Mutating a minibinder against Glutaredoxin-1

The binder covers a stretch of mammalian Glutaredoxin-1 where the edge of a beta sheet lies between helices and loops. It has 89 residues and sets both a strand and a helix against that surface. All structures and binding effects here come from a prediction model, with nothing measured in a lab.

Target sequence: LLMPDSVQPRSVAQAFVNSKIQSRNVVVFINPTCPYCRRTQELLSQLPFKEGLLEFVNITANGNTTEIQDYLQQLTGARTLPRVFIGKE

Starting binder: MKELVEEIKEVLLEDVEKNPDVQKLFDEIKNEKAPSPSQAFAMGALLYLLKKKVPDAKFEFKEVNGWLIAKVKFPDGGIEMEIAVRIKQ

This is the structural model for those sequences.
């Protein structure tokens, strides 16, 4: 039997998510086709965030969507979107 | 210090002193194995602004893998989002 496939995408997905959540920003992971994600973008965009502090991250942009959601589930117990992370100090 | 998070914390400190609902949210965040004080205020600020926009919003808190998770439900809008802040343990 061969080794499991997709090992490299998991490493990339973990690095990607970690780079976003270790920033000082408020980061929102979204899928733009999700109605909850669209409503969340509308709502959060009305709040008085300084430009650049609120970041929306489209998880479908890099081709590792499943691995990104798997890692989000590993980190926080769910893979549902939207998921908002308040940045580090 | 022109960061929006810093500005929101200053506004919310005033509002926490004047708003018992915000004080209760802050206390609940602290009692959930508190993140750093600045992260607790940032989460409280975000939840307060969300409740101000949607007064019927409900919050549930849980801890998963070193993250404090606020589950935000908007019954009238059908929006659910989860907001995570890191707990230092």
């Amino acid at each position: 039997l061969l080794m499991p496939d997709s090992v490299q995408p998991r490493s990339v997905a973990q690095a990607f998510v970690n780079s976003k959540i270790q920033s000082r920003n408020v980061v929102v992971f979204i899928n733009p086709t999700c109605p909850y994600c669209r409503r969340t973008q509308e709502l959060l965009s009305q709040l008085p965030f300084k430009e650049g502090l609120l970041e929306f991250v489209n998880i479908t942009a890099n081709g590792n969507t499943t691995e990104i959601q798997d890692y989000l589930q590993q980190l926080t117990g769910a893979r549902t979107l939207p998921r908002v992370f308040i940045g580090k100090e | 210090m022109k960061e929006l998070v810093e500005e929101i914390k200053e506004v919310l400190l005033e509002d926490v002193e004047k708003n018992p609902d915000v004080q209760k949210l802050f206390d609940e965040i602290k009692n959930e194995k508190a993140p750093s004080p600045s992260q607790a205020f940032a989460m409280g600020a975000l939840l307060y602004l969300l409740k101000k926009k949607v007064p019927d919003a409900k919050f549930e808190f849980k801890e998963v893998n070193g993250w404090l998770i606020a589950k935000v439900k908007f019954p009238d809008g059908g929006i659910e989002m989860e907001i995570a802040v890191r707990i230092k343990q």

Residues belong to the binder unless marked as the target's. At the outset, Glu82 and Ala84 in the third strand pair with the backbone of target Val84 and Ile86, while the fourth helix rests against target Leu43 and Leu47. Each step mutates the incumbent, meaning the best design so far, and is compared with it.

Step 1 makes E80P and A84S, and by the model's reckoning the variant binds about as well as the incumbent, which stays. Loop residue Glu80 only grazes target Tyr36 and Pro82, and proline has no lasting contact. Ser84 keeps alanine's backbone hydrogen bonds and its contact with target Phe85, so the strand pairing survives.

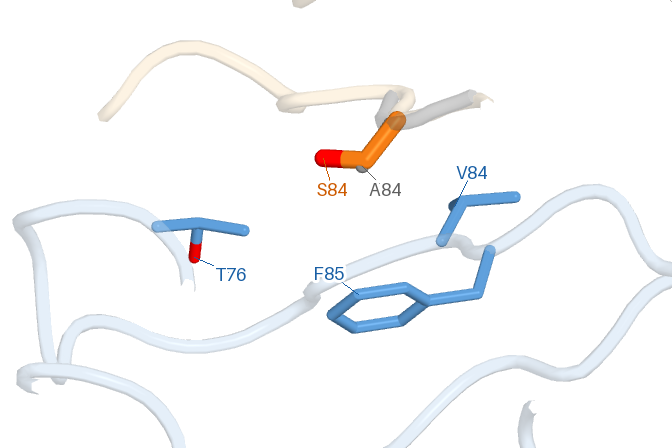
A84S beside target Thr76, Val84 and Phe85, with the old side chain gray, the new one orange and target residues blue. Each close-up shows one of several predicted models, with close polar atoms joined by dashes; only those that persist from model to model count as bonds in the text.

For step 2, consider L46K with F74L, which is predicted to worsen binding greatly. Leu46 in the fourth helix lightly touches target Leu44, Leu47 and Phe49, and loop residue Phe74 leans on target Leu43. The variant cannot be placed reliably. A charge in such greasy surroundings is a plausible cause, though losing the aromatic ring may also matter.

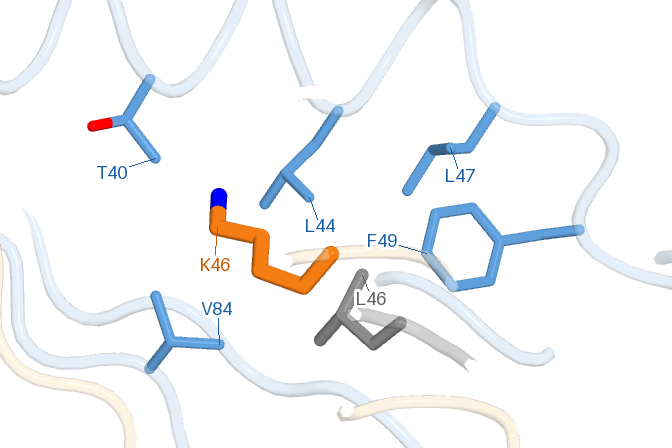
L46K with target Thr40, Leu44, Leu47, Phe49 and Val84.

In step 3, L46Y with I69E sharply reduces predicted binding. Again the model finds no convincing arrangement. Tyrosine may be too large or polar for position 46, while glutamate puts a charge where Ile69, in the second strand, meets target Thr76. Either could be responsible.

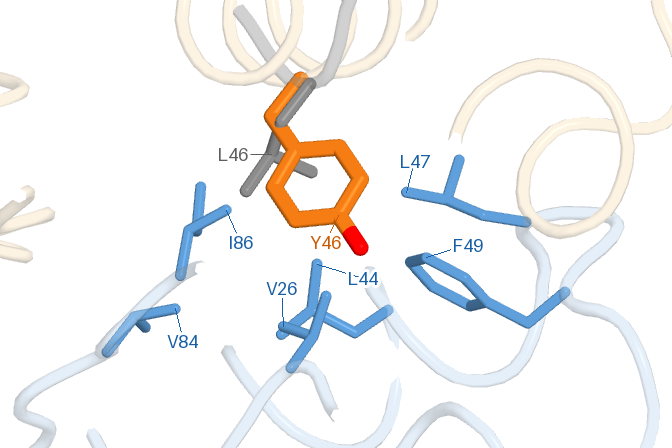
L46Y with target Val26, Leu44, Leu47, Phe49, Val84 and Ile86.

Here's the takeaway for step 4, I8L with E80P: predicted binding improves, and this becomes the incumbent. Position 8, in the first helix, has no stable target contact before or after, and Pro80 merely brushes target Pro82. Elsewhere, Met1 picks up target Glu89, and Ile79 shifts its packing from target Arg39 to target Thr80. These contacts do not clearly explain the gain.

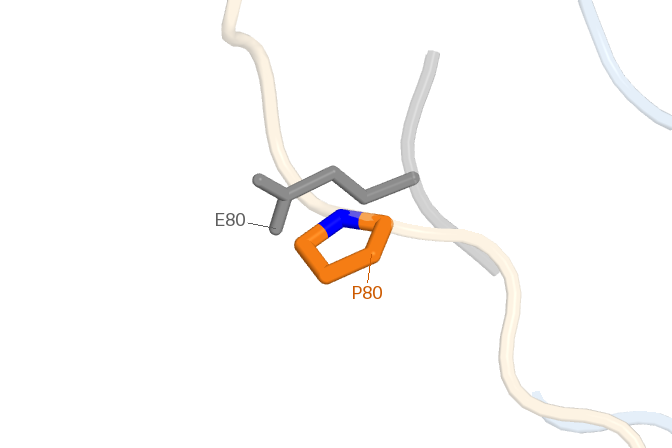
E80P, with no target residue near enough to draw.

Step 5 tries M1Y and Q39W; binding drops, per the model. Met1 lies against target Ile86 and Glu89 and shares a backbone hydrogen bond with the latter, while Gln39 in the fourth helix skims target Gly87 through Glu89. Neither replacement holds a contact, suggesting that at least one bulky ring fits poorly by the target's tail.

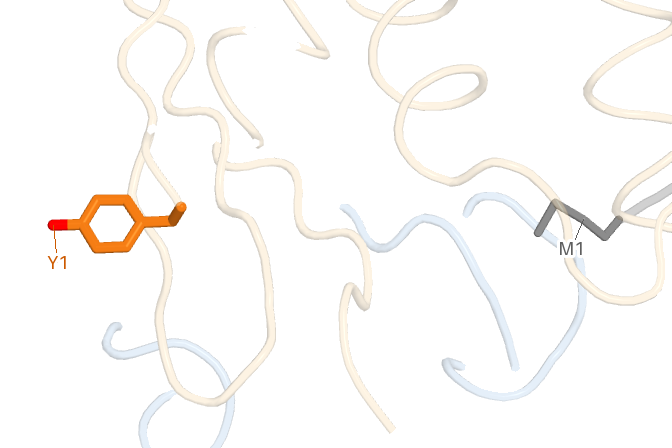
M1Y, with the old binder overlaid on the new pose and no target residue close enough to show.

Given K9F and M81L in step 6, the model expects improved binding, and both mutations are carried forward. Lys9 has no steady partner, whereas Phe9 reaches from its loop to target Phe49, a natural aromatic match. Leu81 keeps methionine's contacts with target Thr40 and Val84. Met1 lets go, but the Glu6 backbone bonds to target Lys50, Glu7 forms a salt bridge with target Arg24, and Leu8 meets target Asn25. Phe9 probably anchors this segment, although the step does not isolate it.

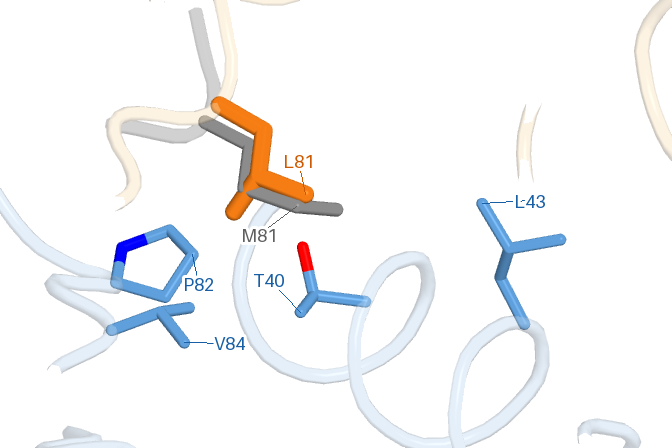
M81L among target Thr40, Leu43, Pro82 and Val84.

Step 7 brings F9H and E10R, and the model reckons this variant a weaker binder than the incumbent. The more polar His9 loses target Phe49. Arg10 gives up glutamate's backbone bond to target Pro48 and its packing against target Pro48 and Lys50. The new contacts of residues 6 to 8 go too, as though the segment engages as a unit.

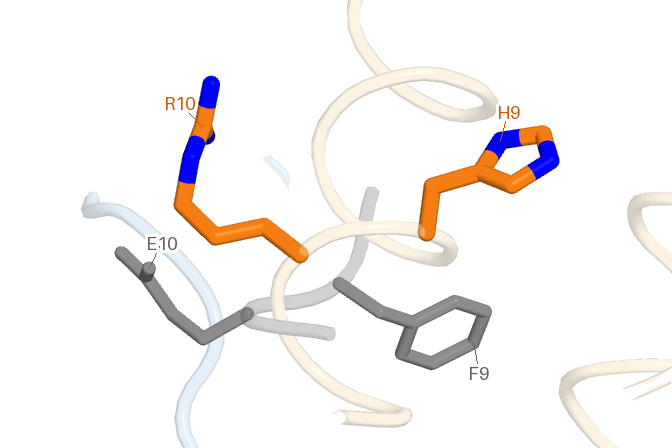
F9H and E10R, with the old binder overlaid on the new pose and no target residue in drawing range.

For step 8, consider E7D with L81I, which leaves predicted binding about the same and the incumbent in place. The shorter Asp7 still makes the salt bridge to target Arg24. Ile81 keeps target Thr40 but loses target Val84, apparently at little cost.

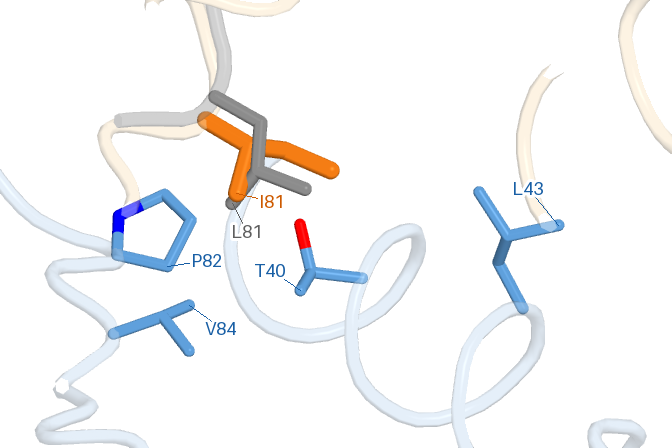
L81I with target Thr40, Leu43, Pro82 and Val84.

In step 9, F9A with L49T reduces modelled binding. Alanine does not reach target Phe49, and residues 6 to 8 again lose contacts. In the fourth helix, Thr49 retains target Leu47 but drops target Pro48. The echo of step 7 supports an anchoring role for Phe9, though both steps include a second mutation.

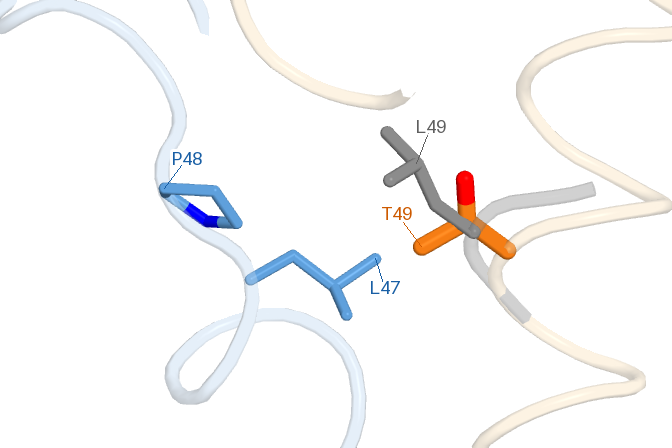
L49T beside target Leu47 and Pro48.

The takeaway for step 10, L8F with L50I, is that predicted binding holds steady, so neither is kept. Phe8 preserves leucine's contacts with target Asn25, Val26 and Leu53 and its backbone bond to target Lys50, and adds target Arg24. Ile50, in the fourth helix, stays on target Leu43 while trading target Leu47 for target Leu44. Both sites seem to accept another hydrophobic shape.

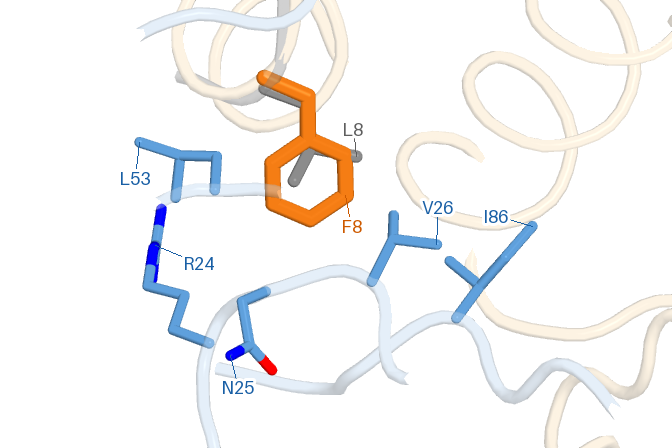
L8F with target Arg24, Asn25, Val26, Leu53 and Ile86.

Step 11 tries Q39Y and L50R; binding falls steeply, per the model. Tyr39 loses glutamine's hydrogen bond to the backbone of target Gly87, Arg50 abandons target Leu43 and Leu47, and the binder shifts position. Arginine's charge is probably a poor match for those leucines, but the lost hydrogen bond may contribute.

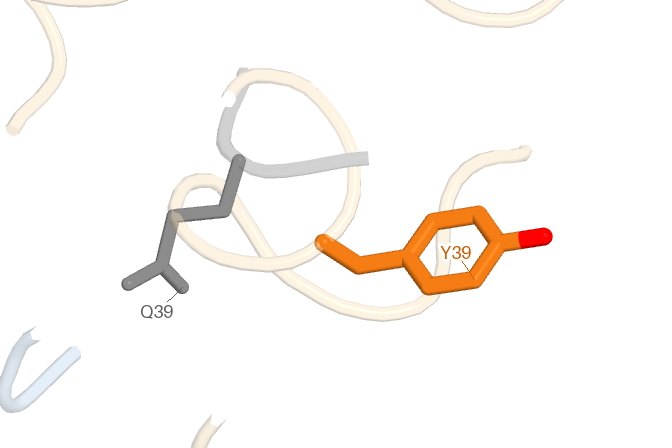
Q39Y, with the old binder overlaid on the new pose and no target residue near enough to include.

Given E10W and V54I in step 12, the model expects essentially unaltered binding, and the incumbent stands. Trp10 keeps the backbone bond to target Pro48 and still touches both it and target Lys50. Loop residue 54 contacts target Leu43 either way. Position 10 may work largely through its backbone, which would point to His9 as the likelier problem in step 7.

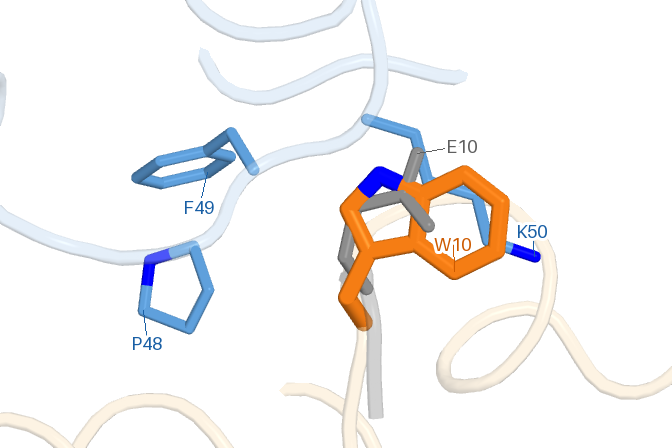
E10W next to target Pro48, Phe49 and Lys50.

Step 13 makes G77P and L81E, by the model's reckoning a far weaker binder than the incumbent. Pro77 loses glycine's faint contact with target Arg39 and may constrain the loop. Glu81 leaves target Thr40 and Val84 and only grazes target Tyr36. Since methionine, leucine and isoleucine are all accommodated at 81, the site probably prefers a nonpolar residue.

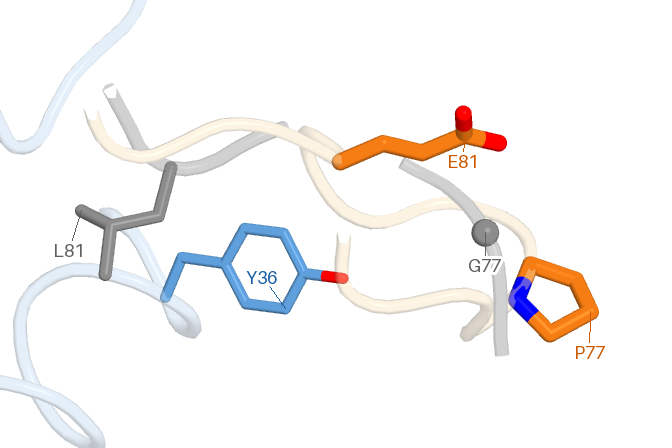
G77P and L81E with target Tyr36, the old binder overlaid on the new pose.

For step 14, consider L49I with A84D, which is expected to worsen binding severely. Ile49 holds target Leu47 but loses target Pro48. Asp84 keeps the strand pairing and target Phe85, and even adds contact with target Thr76 and a salt bridge to target Arg83. The contacts alone do not explain so large a drop. Partly burying a carboxylate may cost more than the salt bridge returns.

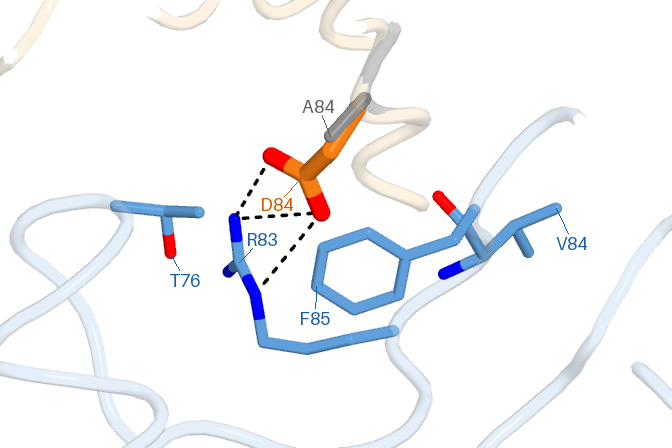
A84D among target Thr76, Arg83, Val84 and Phe85.

In step 15, I69L with I79V does not appreciably alter predicted binding, so the incumbent remains. Leu69 covers target Thr76 as isoleucine does. Loop residue Val79 stays against target Tyr36, though the backbone hydrogen bond to target Arg39 disappears. These conservative swaps appear to preserve enough packing.

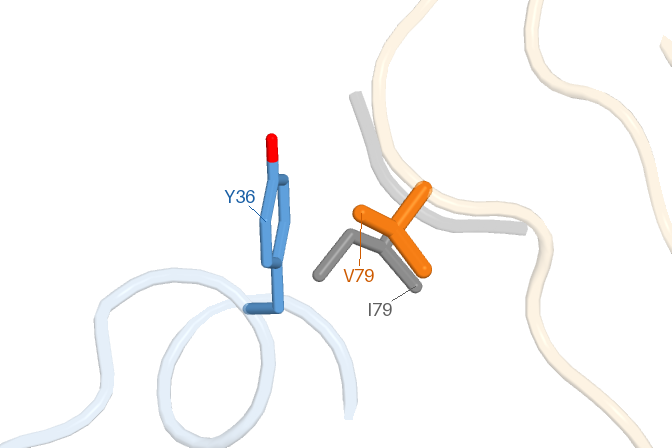
I79V beside target Tyr36.

Here's the takeaway for step 16, E7I with I79Y: computed binding holds steady, and neither is adopted. Ile7 replaces the salt bridge to target Arg24 with simple packing, suggesting that the charge pair is dispensable. Tyr79 keeps both the contact with target Tyr36 and the backbone bond to target Arg39.

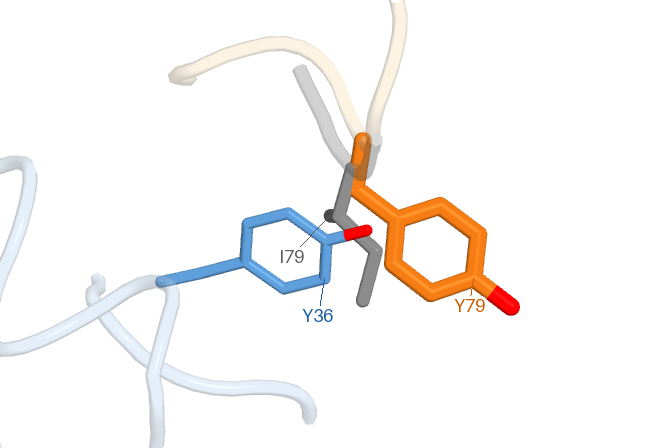
I79Y beside target Tyr36.

The best design overall is the one from step 6, carrying I8L, K9F, E80P and M81L. It is predicted to bind far better than the start, and the model is confident in its interface.

Final binder: MKELVEELFEVLLEDVEKNPDVQKLFDEIKNEKAPSPSQAFAMGALLYLLKKKVPDAKFEFKEVNGWLIAKVKFPDGGIPLEIAVRIKQ

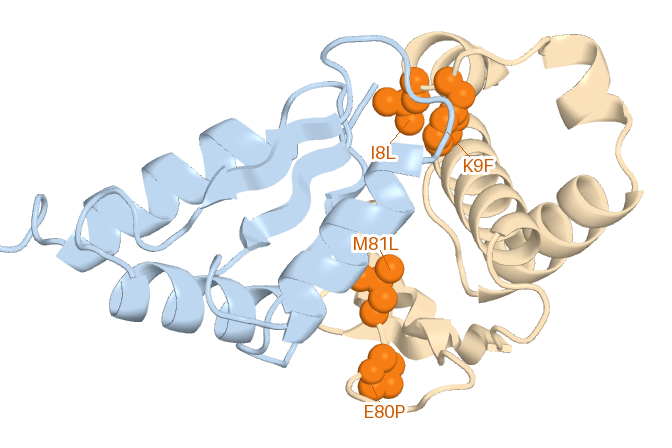
The whole final complex, with the target pale blue, the binder pale orange and side chains that differ from the start as orange spheres.

Against this target, the predictions favor a paired strand flanked by hydrophobic packing. Binder positions 82 and 84 supply the backbone bonds to target Val84 and Ile86, with a small, uncharged side chain at 84 and an aliphatic one at 81. Nonpolar residues at 46, 49 and 50 cover the region around target Leu43, Leu47 and Ile86, helped by Phe74, while Trp67 and an aliphatic residue at 69 cover target Thr76. The predictions also favor phenylalanine at 9 against target Phe49, a hydrophobic neighbor at 8, and glutamine at 39 to bond with target Gly87. Positions 7, 10 and 79 look more permissive.

Because the mutations come in pairs, the warnings are inferences. The predictions favor avoiding charges at 46, 50, 69, 81 and 84, bulky rings at 1, 39 and 46, and small or polar replacements for Phe9.